# Nanobody variants against a Triticeae MLLE-like domain-containing protein

The target was an MLLE-like domain-containing protein from Triticeae, possibly a single domain of it.

Target sequence: MLQDVNSQLNNVTQYVGTMAASLSASMAQEASQEDPQQKSKEKAISELARLSFTGSEIVEAATVFAKAPNQMNMMLALPENLRREYVLKMLSDEKKKHG

Starting nanobody, numbered sequentially along the chain: EVQLLESGGGEVQPGGSLRLSCAASGFTFSGDVLSWYRQAPGKQREWVSTIDSQGDAAYAESVKGRFTISRDNAKNTLYLQMSSLRAEDTAVYYCARFYFDDDSDDFDFKRVWGQGTLVTVKP

This is the structural model for those sequences.
């Protein structure tokens, strides 16, 4: 019973991970020459995929990290078990600015 | 070159307060993420609190409401104000700088640690 759900979740996770890796590579290629935080951005995108965020959430978080590198660095500095909660709060706060 | 030096530890009664300081040299605090960790005898080092460059802070659940992290970039110093101290807070407290290592093949973040300062909560 749970095995079928886990298989579907693994497939989605692999797809999101592949998308996140492609986005990270594109960002690295376009901004790599003079952005001292480019490796941090690549690590942050990879971490979002590991934390099972959706593609939409990853794009939103990457947009926030581009504007506010301190939030990216905070997420990466937190213990792994707190990172998902931090990103969810970050995205919630960002929506309030637009809402 | 890059150094962190903790101070302010000591003995205190339950319910007491202490303020820890961490002085940095070899770098400026501007963009850094800074943390406090602690290690009790026979236990693994445990995360206590983290503060980012804009002053936004996070705390371990065990210290929320009792500890306050702060930074003074002009003095290049990180602080931990501890209050309502308990026996379980007895540990060596370390400050840590979290930075991305450009020279690493691992593409990963590293921490620079201080020597630690001992906090002992006694009856």
């Amino acid at each position: 019973m749970l095995q079928d759900v886990n298989s579907q979740l693994n497939n989605v996770t692999q797809y999101v991970g592949t998308m996140a890796a492609s986005l990270s590579a594109s960002m690295a290629q376009e901004a790599s020459q003079e952005d001292p935080q480019q490796k941090s951005k690549e690590k942050a995108i990879s971490e979002l995929a590991r934390l099972s965020f959706t593609g939409s959430e990853i794009v939103e978080a990457a947009t926030v990290f581009a504007k506010a590198p301190n939030q990216m660095n905070m997420m990466l500095a937190l213990p792994e078990n707190l990172r998902r909660e931090y990103v969810l709060k970050m995205l919630s706060d960002e929506k309030k600015k637009h809402g | 070159e890059v150094q962190l030096l903790e101070s302010g530890g000591g003995e205190v009664q339950p319910g007491g307060s202490l303020r820890l300081s961490c002085a940095a040299s070899g770098f400026t605090f501007s963009g850094d993420v800074l943390s406090w960790y602690r290690q009790a005898p026979g236990k693994q080092r445990e995360w206590v609190s983290t503060i980012d460059s804009q002053g936004d802070a996070a705390y371990a659940e065990s210290v929320k409401g009792r500890f306050t992290i702060s930074r003074d970039n002009a003095k290049n110093t990180l602080y931990l104000q501890m209050s309502s101290l308990r026996a379980e807070d007895t540990a060596v407290y370390y400050c840590a700088r979290f930075y991305f290592d450009d020279d690493s093949d691992d593409f990963d973040f590293k921490r620079v640690w201080g020597q630690g300062t001992l906090v002992t909560v006694k009856p």

All structures and outcomes here come from prediction, and no affinity was measured.

## CDR3 and CDR1 along the target's helices

F100Y + D108W was a poorer predicted binder than the starting design, which remained the current lead. In the binder's CDR3, F100 had rested against target K39, while D108 had just reached target K43. The replacements added a hydroxyl to one ring and exchanged an acid near a lysine for a bulky indole. Either could have been costly, but the variant had no reliable pose to inspect.

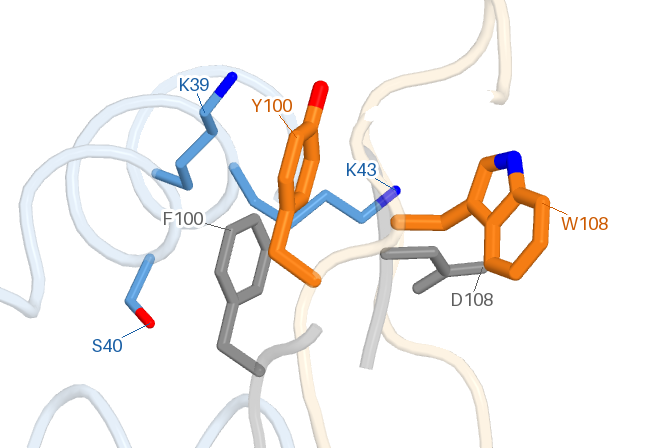
F100Y + D108W near target K39, S40 and K43, with old side chains gray, new ones orange and target residues blue. Throughout, dashed lines are the polar contacts of just the one model drawn; a bond that most other predictions lack is treated as absent in the text.

V33Q + D52Y was expected to reduce affinity. The binder's V33, in CDR1, had packed against target N73, M74 and A77, and its D52, in CDR2, had hydrogen-bonded to target N70 and touched M74. The new complex was uncertain, but glutamine probably suited this partly nonpolar patch poorly, and tyrosine may have been too long to reproduce the hydrogen bond.

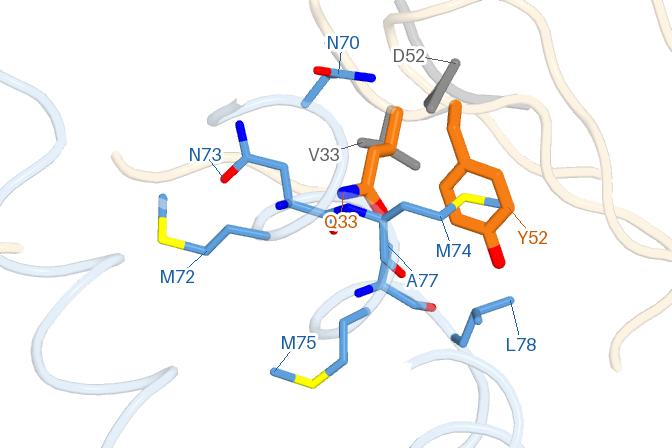
V33Q + D52Y laid onto the earlier pose, near target N70, N73, M74 and A77.

V33W + D102W was also predicted to bind more weakly, and could not be placed with confidence. Tryptophan kept binder position 33 hydrophobic but may have crowded target N73, M74 and A77. The binder's D102, in CDR3, had made a backbone hydrogen bond to target K39, which a large side chain could have disturbed by shifting the loop.

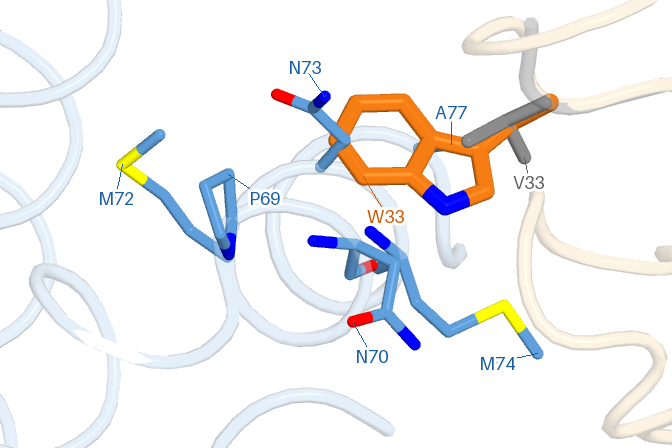
V33W superimposed on the earlier pose, beside target N73, M74 and A77.

F98L + F107A was predicted to strengthen binding and became the current lead. In the binder's CDR3, L98 kept the phenylalanine's contact with target A77. F107 had lain against target K39, E42 and K43, whereas A107 only grazed K43, and binder D102 gained packing on K39. Removing a ring may have let the loop settle differently, though the contacts did not clearly explain the gain.

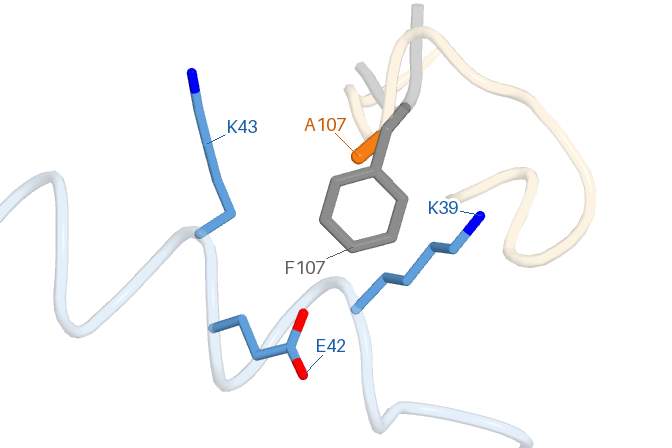
F107A beside target K39, E42 and K43.

## The edges near target N70 and K39

S53R + A107G was a far poorer predicted binder than the current lead. Both binder residues had been peripheral, with S53 in CDR2 brushing target N70 and A107 brushing target K43, so lost contacts explained little. No dependable pose emerged. Arginine may have crowded CDR2, or glycine may have made CDR3 too flexible.

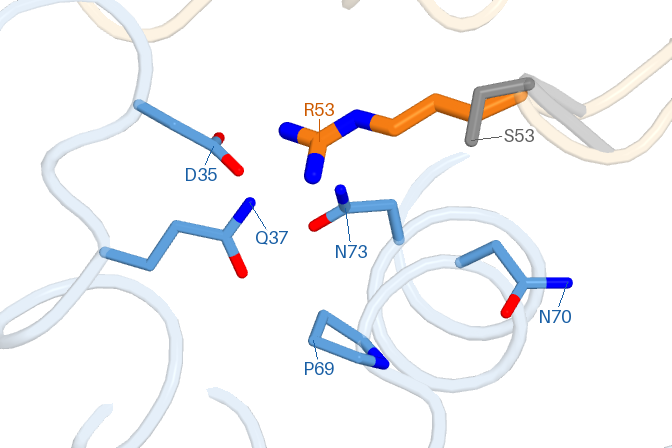
S53R laid onto the earlier pose, with target P69, N70 and N73.

D52R + S53N was expected to reduce affinity sharply, and its binding geometry was unresolved. Binder S53 had scarcely touched target N70, but D52 had hydrogen-bonded to it and packed against both N70 and M74. Trading that short hydrogen-bond acceptor for a long, positive donor seemed the likelier problem, although the pair did not separate the two effects.

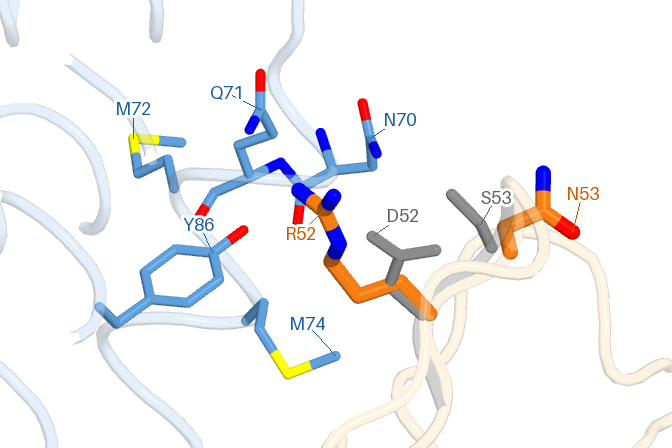
D52R + S53N overlaid on the earlier pose, near target N70, Q71 and M74.

G31Y + D102L was predicted to weaken binding. Binder G31, in CDR1, had sat at the edge of target N73, while D102 had met target K39 through packing and a backbone hydrogen bond. Tyrosine needs much more room than glycine, and leucine removed a negative charge near a lysine. Without a trustworthy pose, both remained possible explanations.

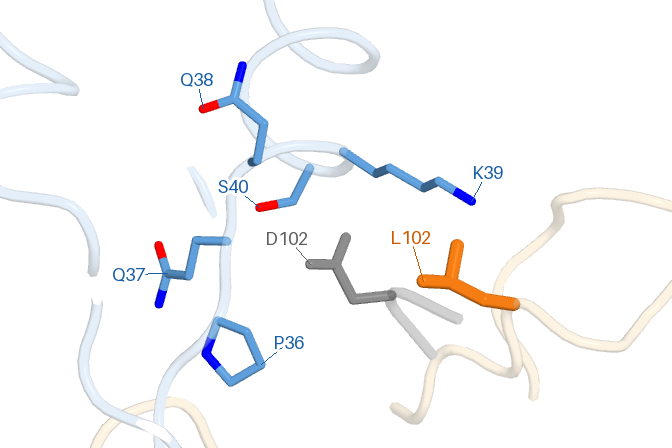
D102L laid onto the earlier pose, near target P36, K39 and S40.

S104Y + D108Y gave another poorer predicted binder, leaving the current lead unchanged. In CDR3, binder S104 had made no consistent target contact, and D108 had only skimmed target K43. The variant could not be positioned reliably, so nothing indicated that the added rings found partners. Losing the acid near K43 may have contributed.

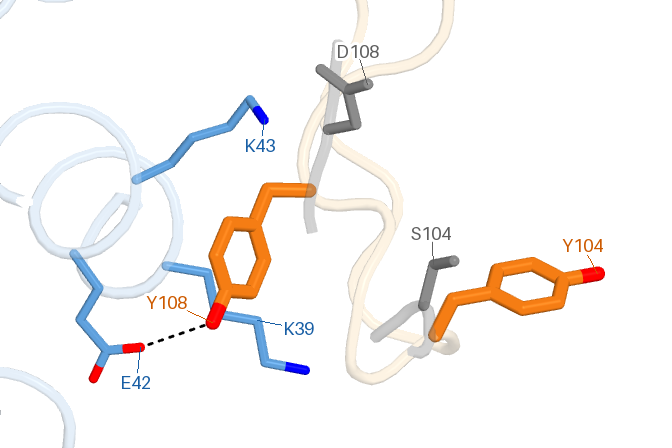
S104Y + D108Y with target K39, E42 and K43.

## CDR2 and CDR3 around target M74 and A77

A58L + L98F was predicted to bind far more tightly and became the current lead, with F107A carried along. In CDR2, binder A58 had hardly reached target M74 and L78, but leucine packed against both and against Y86. The restored binder F98 touched target L76 as well as A77. Elsewhere, binder V33 gained packing on target M74, and D102 lost its packing on K39. Fuller coverage of the hydrophobic surface was a plausible cause, and both replacements could have contributed.

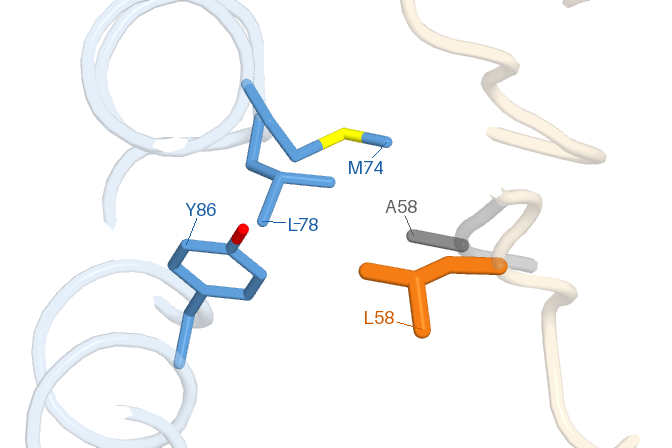
A58L beside target M74, L78 and Y86.

With I51L + F100H, predicted binding became much weaker. Binder I51, in CDR2, had made only glancing contact with target M74, while F100 had packed against target K39 and S40. No convincing pose was obtained. The smaller, more polar histidine may have covered that surface less well, or leucine's different branching may have disturbed the support for CDR2.

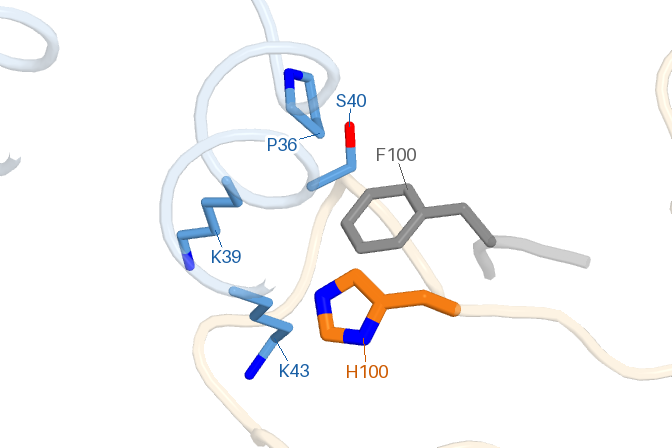
F100H superimposed on the earlier pose, near target K39, S40 and K43.

Q54R + F98M was a much poorer predicted binder. In the binder, R54 in CDR2 still packed against target N70, and M98 kept target L76 and A77 while adding N73. Binder D102 even gained packing and a salt bridge with target K39. These contacts did not explain the loss, though a flexible methionine may have been an inadequate substitute for a rigid ring.

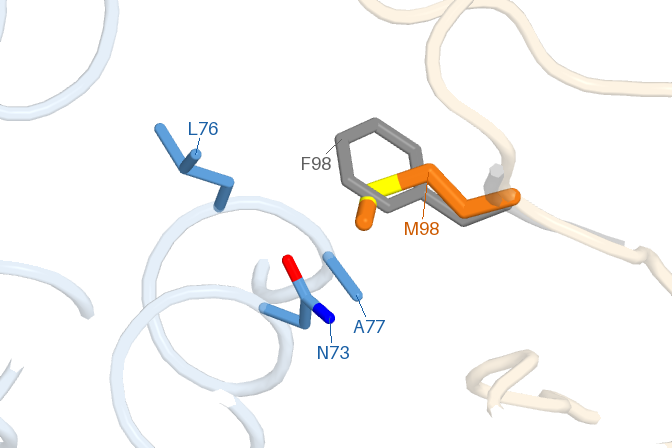
F98M beside target N73, L76 and A77.

## CDR3 along target P36 to K43

F100L + D102Y was predicted to weaken binding greatly. Binder L100 kept target K39 but lost S40. Where D102 had only grazed target P36, Y102 hydrogen-bonded to its backbone and packed against K39. Meanwhile, binder V33 lost its packing on target M74, and D108 lost its packing on K43. The new hydrogen bond apparently did not compensate for a looser fit elsewhere.

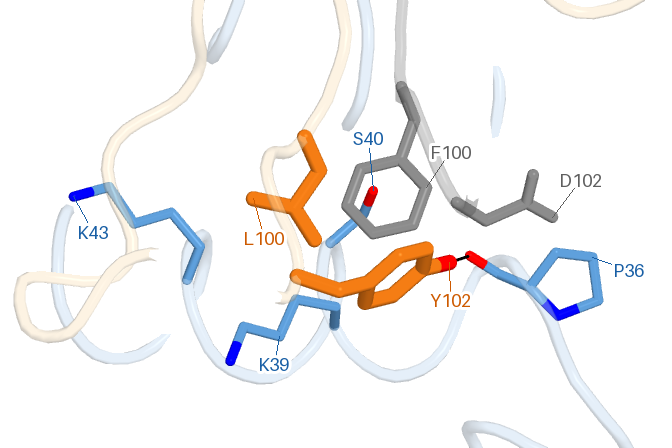
F100L + D102Y near target P36, K39, S40 and K43.

For D108L + F109W, a large drop in affinity was predicted. In the current lead, binder D108 packed against target K43 and formed a salt bridge with it, whereas leucine made no steady contact. Its CDR3 neighbor F109 had touched target S40, K43 and L76. W109 kept L76, reached N73 and hydrogen-bonded to S40, and binder A107 gained packing on target K39. Both replaced positions thus let go of K43, which may have outweighed the additions.

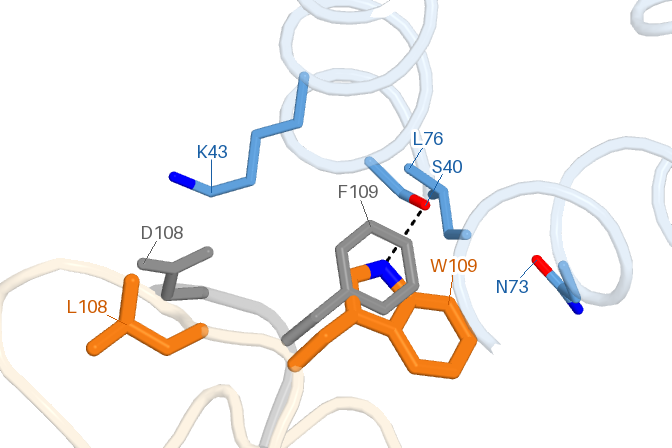
D108L + F109W with target S40, K43, N73 and L76.

## The target's hydrophobic surface from M74 to Y86

L58T + F98P was predicted to bind far more weakly, with no credible pose. Binder L58 had covered target M74, L78 and Y86, and F98 had covered L76 and A77. The shorter, polar threonine probably offered less to this surface, while proline removed the aromatic ring and may have distorted the base of CDR3.

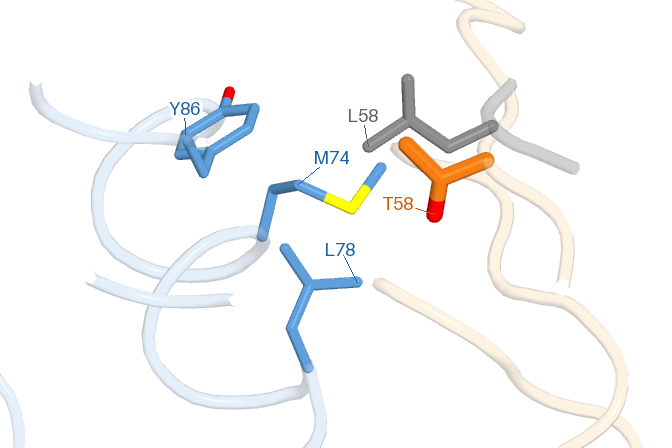
L58T beside target M74, L78 and Y86.

L58W + D102M was expected to enhance affinity, and both replacements entered the current lead. Binder W58 retained target M74, L78 and Y86 and extended to E85, while binder T50 gained packing on L78. In CDR3, M102 packed against target P36, which aspartate had scarcely reached. A broad indole and a flexible nonpolar chain each plausibly buried more surface, but their separate contributions were unknown.

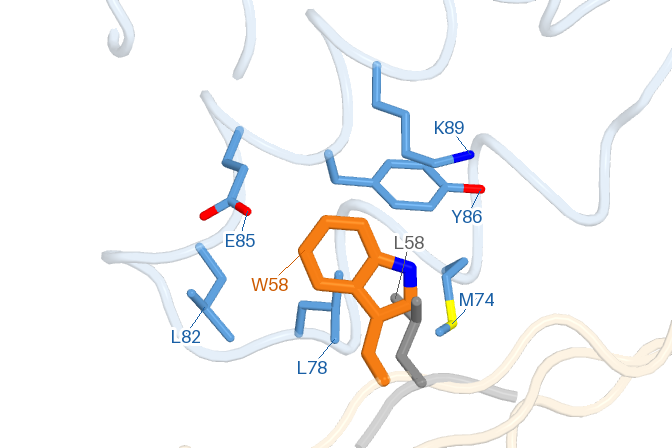
L58W among target M74, L78, L82, E85, Y86 and K89.

F98M + A107E was a far poorer predicted binder than this new lead. Binder M98 held target A77 but lost L76, and E107 merely brushed K43, where alanine had brushed both K39 and K43. Binder S104 gained a backbone hydrogen bond to target K39, and F109 exchanged target S40 for A77. Packing was also lost between binder T50 and target L78, and between binder D108 and target K43. The scattered changes suggested a shifted interface, with no evident reward for placing another acid near the lysines.

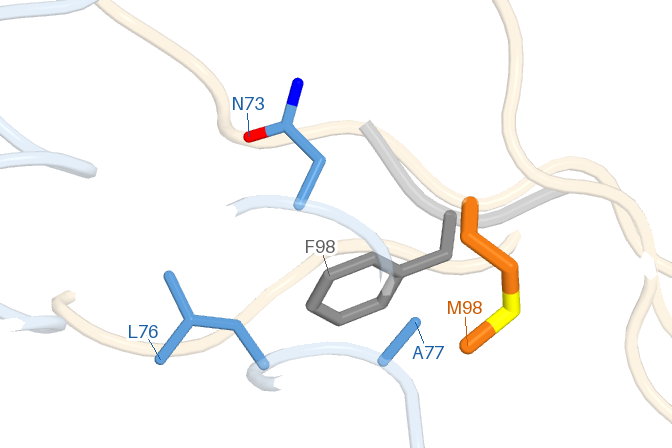
F98M near target N73, L76 and A77.

V33D + F98L was expected to reduce affinity substantially, and its placement was uncertain. Binder V33 had contacted target N73, M74 and A77, next to F98 on L76 and A77. Burying an aspartate there would probably have carried a heavy desolvation cost. L98 had appeared in an earlier lead, making the charge the stronger suspect, though leucine may also have given up L76.

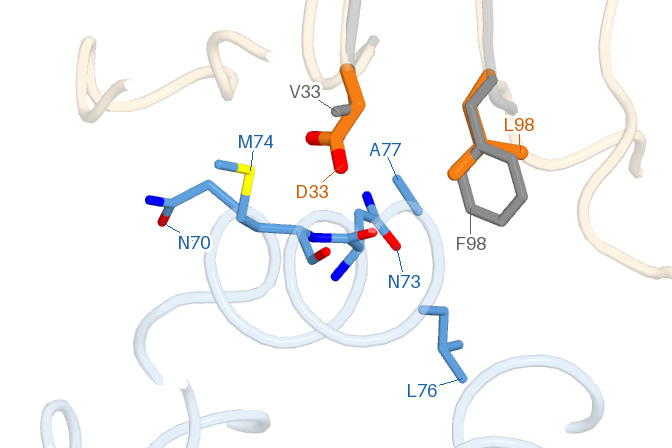
V33D + F98L laid onto the earlier pose, near target N73, M74, L76 and A77.

## CDR2 at target N70

D52N + Q54G was predicted to bind more weakly and was not kept. Binder N52 still packed against target M74, and its hydrogen bond now went to the backbone of N70. Glycine gave up most of the contact that binder Q54 had made with N70, while W58 gained packing on target K89. A less complete fit around N70 was a reasonable explanation.

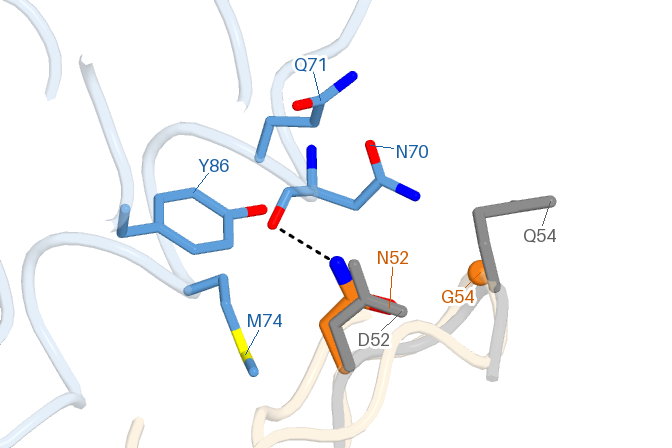
D52N + Q54G near target N70, Q71, M74 and Y86.

## What this target wants from a binder

The best design overall was the L58W + D102M variant. It differed from the start by A58W + D102M + F107A, had a confidently modelled interface and was a far better predicted binder.

Final sequence: EVQLLESGGGEVQPGGSLRLSCAASGFTFSGDVLSWYRQAPGKQREWVSTIDSQGDAWYAESVKGRFTISRDNAKNTLYLQMSSLRAEDTAVYYCARFYFDMDSDDADFKRVWGQGTLVTVKP

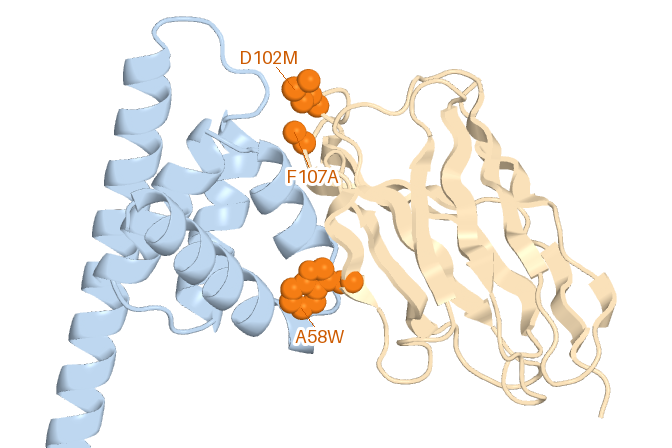
The final complex, with the target pale blue, the binder pale orange and side chains that differ from the start as orange spheres.

The predictions favored broad nonpolar coverage of target M74, L76, A77, L78 and Y86. On the binder, that meant a large hydrophobic residue at 58, a compact valine at 33 and phenylalanine at 98. Three binder residues that were never varied completed this region: framework W47 against target L78, P79 and L82, T50 against M74 and L78, and R111 hydrogen-bonded to the backbone of A77.

At target N70, the predictions favored keeping the binder's polar D52 and Q54. Along target P36 to K43, they favored binder M102 against P36, F100 against K39, S40 and K43, and F109 spanning S40, K43 and L76. Binder D108 supplied a salt bridge to K43, and alanine sufficed at 107.

Changes to avoid, by the same predictions, included polar or bulky residues at binder position 33, loss of the acids at 52 and 108, and methionine or proline at 98. Replacing F100 or F109, or putting glycine or glutamate at 107, also accompanied weaker predicted binding. Every variant carried two replacements, so these preferences for individual positions remained inferences.